# Minibinder variants against EutN

The target was the bacterial ethanolamine utilization protein EutN: MIKATVLGPVWATKRLDGFPSGALLEVQRDETAERYVALDHLGSGPGDHVLVALGSAVAHHLPGSTPADALIIGVIDPPAPSATPNPQ

The starting design was a 93-residue minibinder: SRARVRREKRKLAAIIRELERNIARYRREIARARGRRLANLEDLLQIDRTILRFARHELAQNYSGEQMEQVALLFAAIMEEKDQIEAEKLANS

Modelled complex:
Amino acid sequence: MIKATVLGPVWATKRLDGFPSGALLEVQRDETAERYVALDHLGSGPGDHVLVALGSAVAHHLPGSTPADALIIGVIDPPAPSATPNPQ
Amino acid sequence: SRARVRREKRKLAAIIRELERNIARYRREIARARGRRLANLEDLLQIDRTILRFARHELAQNYSGEQMEQVALLFAAIMEEKDQIEAEKLANS
């Protein structure tokens, strides 16, 4: 399990069925140059700081043909000068 | 079935209670920590808060019994990976 920043969508010739938008994102692990392709069910976007699960157990919950080795669990809340009005 | 939904929701609710206990413990320990231990505890707090938000969101969904079972299995896997991270950080604190 790692912290990462979303770099942007992974462009492919076919869109993944069953995933509304931004289903595959490239993320860069904090403190490193390591990059991963992560599945996103949450609507993360470029610049978002995210928590990412990497374990083999998570692979059981990815669609079988998905070219992803990671799952975005959620956006990590940054310390902000003003609070978000409706945090989830 | 309704019984399956309730059973699987109980599993996720137990994970939520574990996360809430962890967060409370981390906050107390952070108040007394410095250096690497402080950094590790802040990281664990941030991790568990993020998992907790996701778990609460998924618990609130109106999933079928099959869907709820898959959600419960997913969170079990997430917690297993998180437990490994915590053990590694505590060994290095």

The site centered on a nonpolar strand surface formed by target L51, A53, L71 and I73, bordered by loops and a helix carrying target A57 and H61. Binder helices 2 and 3 lay across it. All structures and binding effects described here were computed, and none was measured experimentally.

Each variant was compared with the parent sequence, meaning the best design up to that point. Target residues are labeled as such, and all others belong to the binder.

## The center of the site and its rim

The prediction for F54→R was a large loss in affinity. In helix 2, F54 had rested against target L42 and I73, and with arginine the binder could not be placed reliably. A charged group was probably a poor match for these nonpolar neighbors.

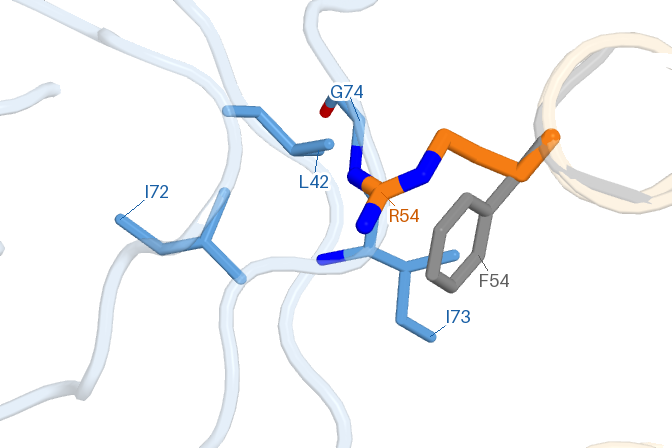
F54→R laid onto the parent's pose near target L42 and I73, with the old side chain gray, the new one orange and target residues blue. Each close-up shows one of several predicted models, with close polar atoms joined by dashes; the description keeps to bonds found in a majority of the models.

Taken alone, L73→Q was expected to bind about as tightly as the parent sequence. This helix 3 leucine had only grazed target H61, and the variant formed a backbone hydrogen bond with that residue. The bond brought no evident benefit, so leucine stayed.

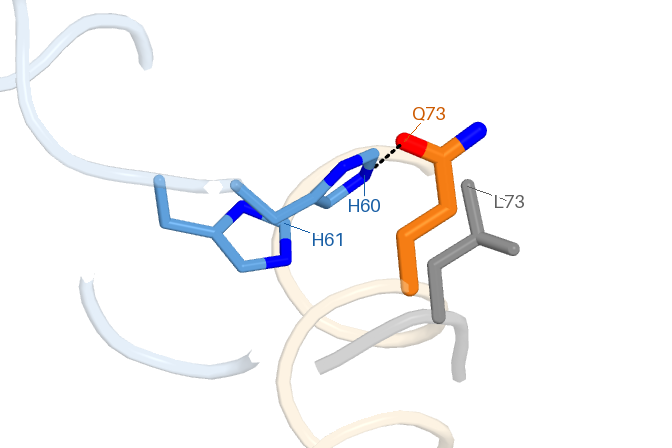
L73→Q beside target H60 and H61.

Predicted binding after E81→T was much weaker. From helix 3, E81 had hydrogen-bonded to the backbone of target M1, L54 and G55 while lying against target M1 and A53. Threonine, which gave no dependable model of the complex, was probably too short to span those groups.

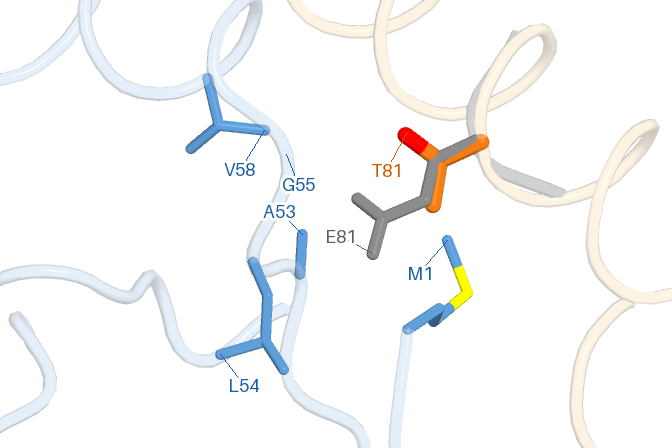
E81→T laid onto the parent's pose near target M1, A53, L54 and G55.

When I51→W was modeled, the complex was strongly destabilized. I51 in helix 2 had touched target M1, and the variant had no well-defined binding position. Tryptophan is also hydrophobic, so its bulk was the likelier problem.

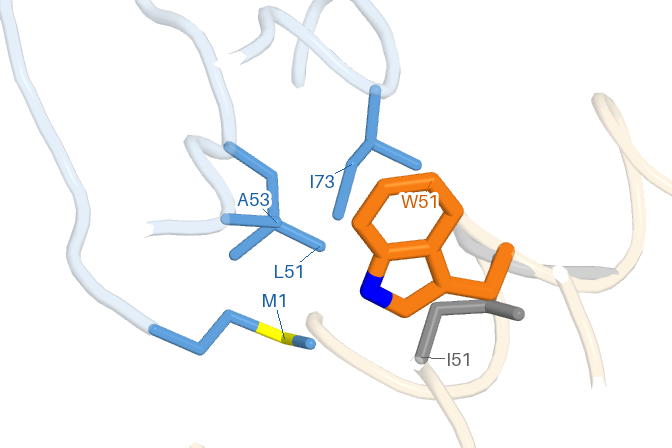
I51→W laid onto the parent's pose near target M1, L51, A53 and I73.

For R53→L, the prediction was no real difference in affinity. The helix 2 arginine had made a salt bridge with target D77 and a hydrogen bond to the backbone of target V75, whereas leucine made no lasting contact. These polar links appeared dispensable, perhaps because water competed for the same partners.

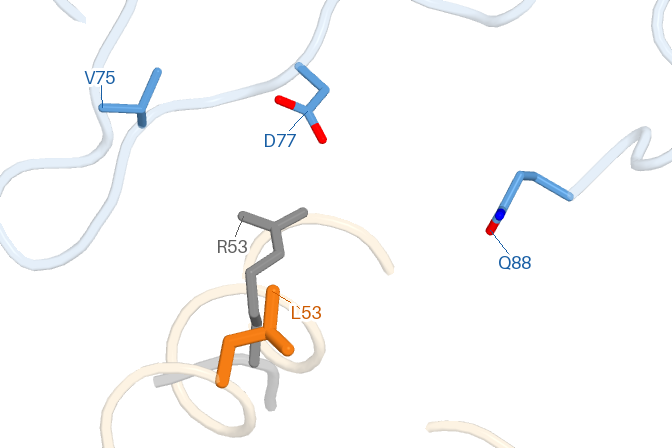
R53→L near target V75 and D77.

## Around the target's N-terminus and strands

On its own, E81→N was expected to bind far less tightly than the parent sequence. No reliable complex emerged to replace the one in which glutamate bridged target M1, L54 and G55. Asparagine can form hydrogen bonds but, like threonine, is shorter and neutral, suggesting that reach, charge or both mattered.

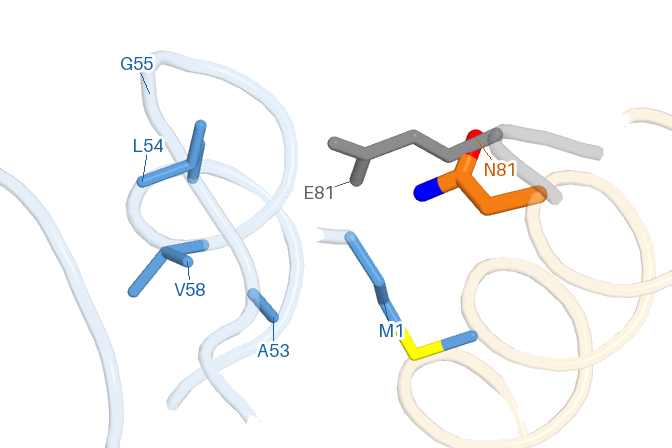
E81→N with target M1, A53, L54 and G55.

Computed binding after I85→D was stronger. The helix 3 isoleucine had only brushed target M1, while aspartate hydrogen-bonded to its backbone. A carboxylate plausibly suited the start of the target chain, where the amino group can donate hydrogen bonds and carry a positive charge. D85 became part of the parent sequence.

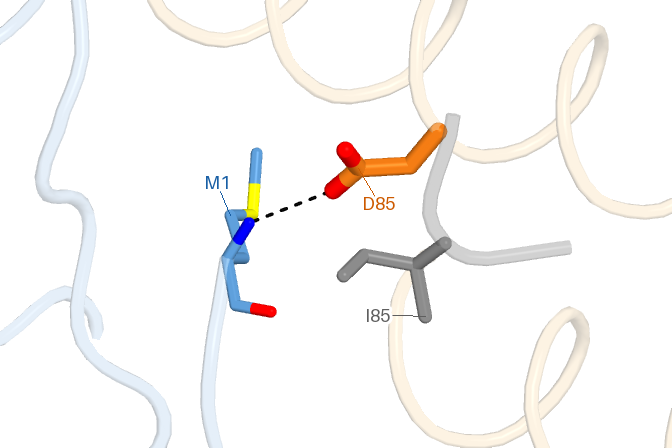
I85→D beside target M1.

Modeling H57→L left the stability of the complex essentially unchanged. Neither side chain held a consistent contact with the target from this helix 2 position, which fit the neutral result. Histidine was retained.

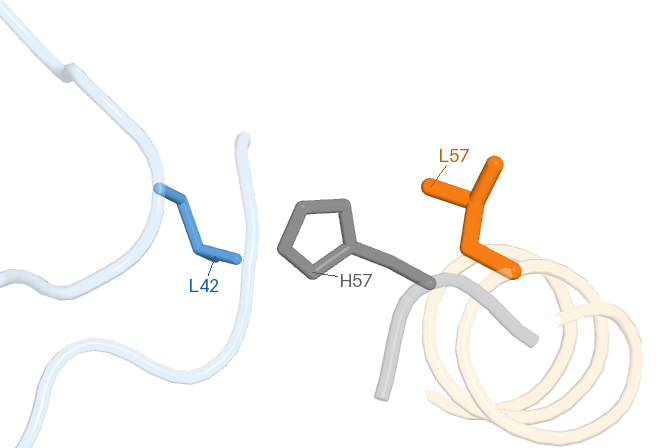
H57→L near target L42.

The modeled effect of I47→F was a large loss in affinity. I47 in helix 2 had sat against target L51 on the strand surface, and phenylalanine left the binder's placement uncertain. The larger, rigid ring may not have fit the space that isoleucine occupied.

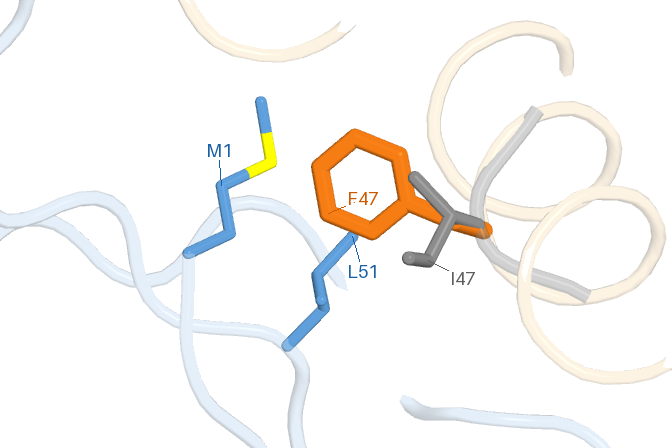
I47→F laid onto the parent's pose near target M1 and L51.

## Along the middle of helix 3

By itself, L74→Y was predicted to bind much less tightly than the parent sequence. Leucine had made a nonpolar contact with target L71, and the tyrosine variant yielded no trustworthy bound arrangement. Crowding by the ring or burial of its hydroxyl could have been responsible.

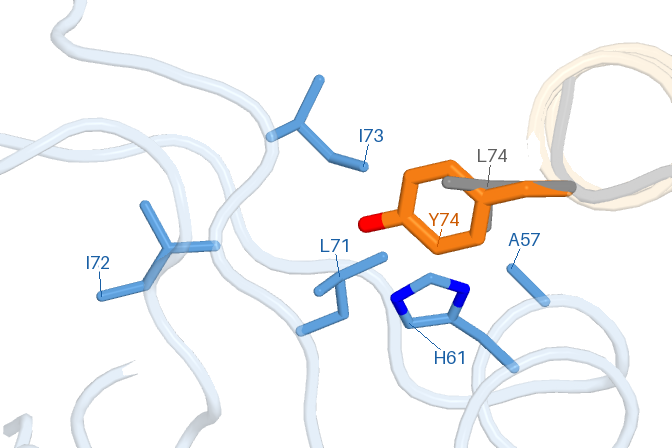
L74→Y laid onto the parent's pose near target A57, H61, L71 and I73.

Predicted binding after F75→M was much stronger. Neither residue kept in contact with the target, but the interface shifted elsewhere. Q46 gained a hydrogen bond to target D77, H57 settled against target L42, and Y63 met target F19, while R53 lost its salt bridge to target D77.

Direct contacts at position 75 did not explain the gain. One possibility was that flexible methionine let the binder's helices pack differently and present a better-fitting face. M75 joined D85 in the parent sequence.

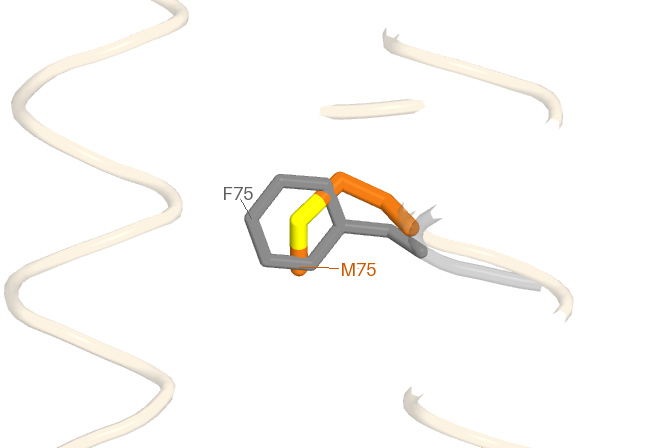
F75→M, with no target residue close enough to be drawn.

When L73→N was modeled, the complex was about as stable as before. Leucine now lay against target H61, which asparagine only skimmed. Elsewhere, R53 regained its salt bridge to target D77 and Q46 lost its hydrogen bond to that residue. The substitution was not kept.

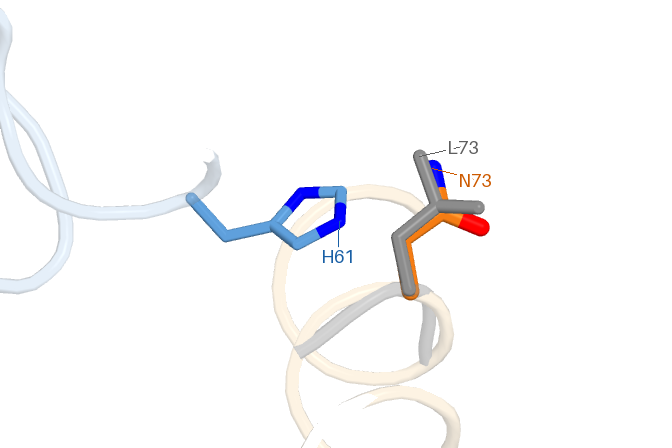
L73→N beside target H61.

For L73→G, the calculation indicated no real change in affinity. Removing the side chain left only a faint contact with target H61. Together with the glutamine and asparagine variants, this suggested that the side chain at position 73 contributed little.

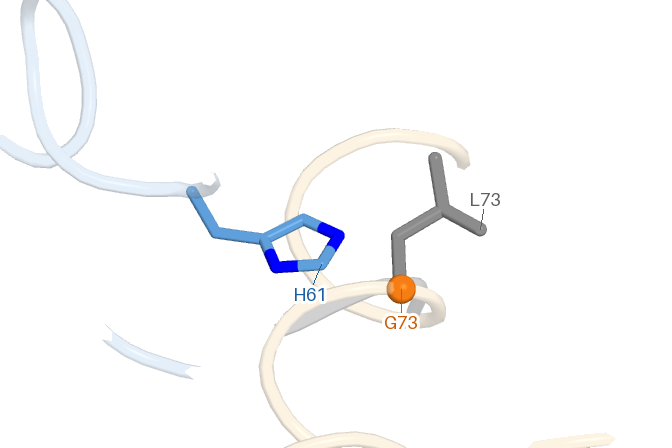
L73→G beside target H61.

## The nonpolar patch and neighboring target helix

Taken alone, F54→E was expected to bind far less tightly than the parent sequence. In this parent the ring touched target H41, L42 and I73, whereas glutamate lay against target G74. I51 picked up target L51, but T50 parted from target I73, H57 left target L42, and E58 lost its hydrogen bond to target H41. Neither sign of charge appeared to suit this patch.

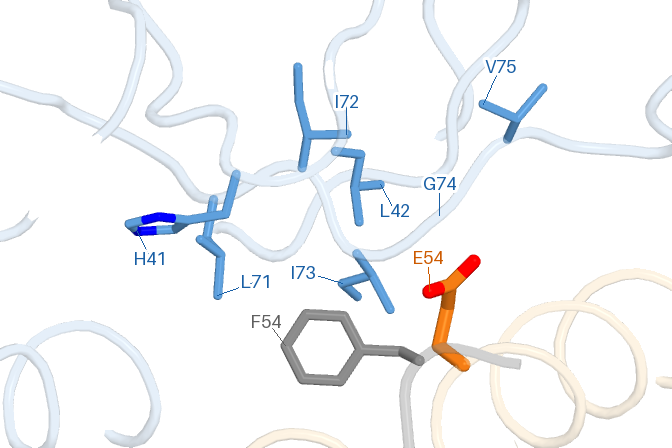
F54→E among target H41, L42, I73 and G74.

Modeled binding after F54→V was much weaker. Valine kept target I73 but did not reach target H41 or L42. The same T50, H57 and E58 contacts disappeared, and new ones from I51 to target L51 and E81 to target L54 did not compensate. Hydrophobicity alone seemed insufficient, and all three replacements pointed to a need for a broad nonpolar ring.

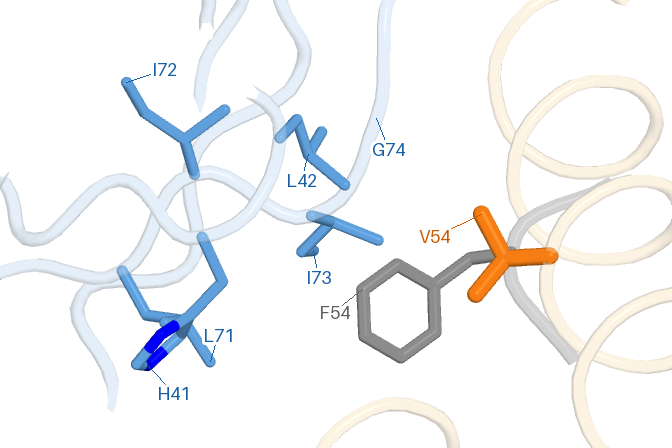
F54→V among target H41, L42 and I73.

With A77→W, the modeled complex was strongly destabilized. The helix 3 alanine had nestled against target A57 and V58, and tryptophan retained only the first. I51 gained target L51, but Y63 lost target F19 and H41, and Q67 also lost target F19. The bulky indole may have wedged helix 3 away from the target.

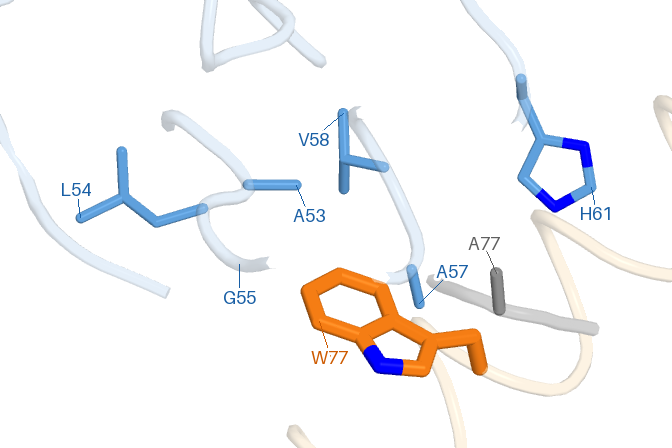
A77→W near target A57, V58 and H61.

## The outer edges of the interface

The prediction for D43→Y was a loss in affinity. In helix 2, aspartate had formed a salt bridge with target K3, while tyrosine merely leaned on that lysine. Q46 also lost its hydrogen bond to target D77, and Y63 separated from target F19 and H41. The charge pair probably helped hold the binder in register.

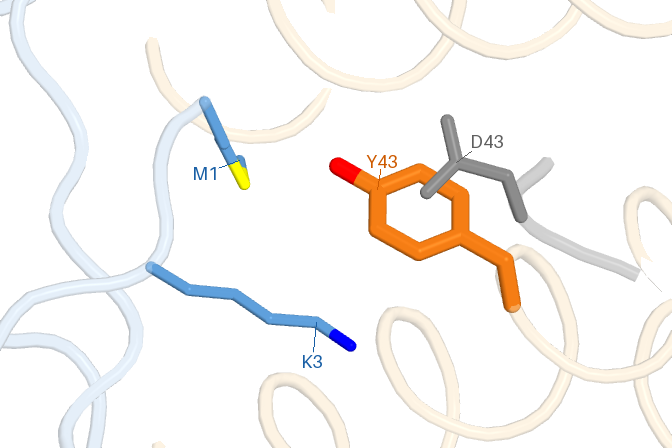
D43→Y near target M1 and K3.

On its own, Y63→I was expected to bind less tightly than the parent sequence. From the loop between helices 2 and 3, tyrosine had rested on target F19 and hydrogen-bonded to target H41. Isoleucine maintained neither contact, and Q67, Q70 and V71 all lost touch with target F19. The ring and hydroxyl may together have secured this edge.

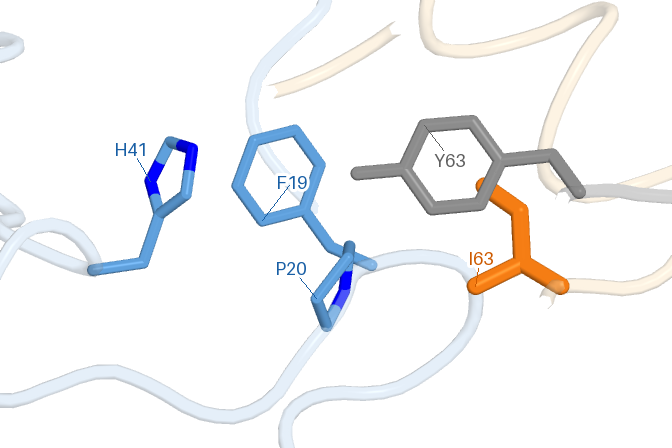
Y63→I near target F19, P20 and H41.

## The whole interface

The best design carried I85→D and F75→M and was predicted to bind much more strongly than the starting design.

Its sequence was: SRARVRREKRKLAAIIRELERNIARYRREIARARGRRLANLEDLLQIDRTILRFARHELAQNYSGEQMEQVALLMAAIMEEKDQDEAEKLANS

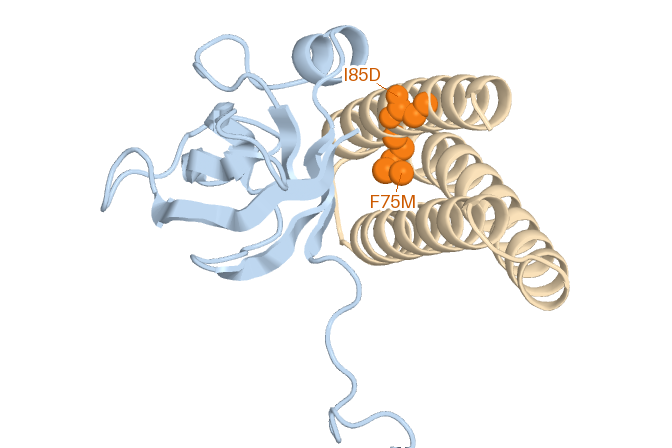
The final complex, with the target pale blue, the binder pale orange and the side chains changed by F75→M and I85→D shown as orange spheres.

The predictions favored a closely fitted nonpolar center: an aromatic ring at binder position 54, medium-sized aliphatic side chains at 47, 51 and 74, and a small residue at 77 against the target helix. Around it, they favored acidic residues, with E81 reaching the backbone of target M1, L54 and G55, D85 meeting the backbone of target M1, and D43 pairing with target K3. Tyrosine at 63 suited target F19 and H41, and methionine was preferred to phenylalanine at 75, apparently through an indirect effect.

Position 73 tolerated every replacement tried, and 53 and 57 each accepted leucine before M75 was introduced. The changes the models disfavored were larger aromatics at 47, 51, 74 or 77, a charged or smaller residue at 54, a shorter neutral residue at 81, and removal of the acid at 43 or the tyrosine at 63.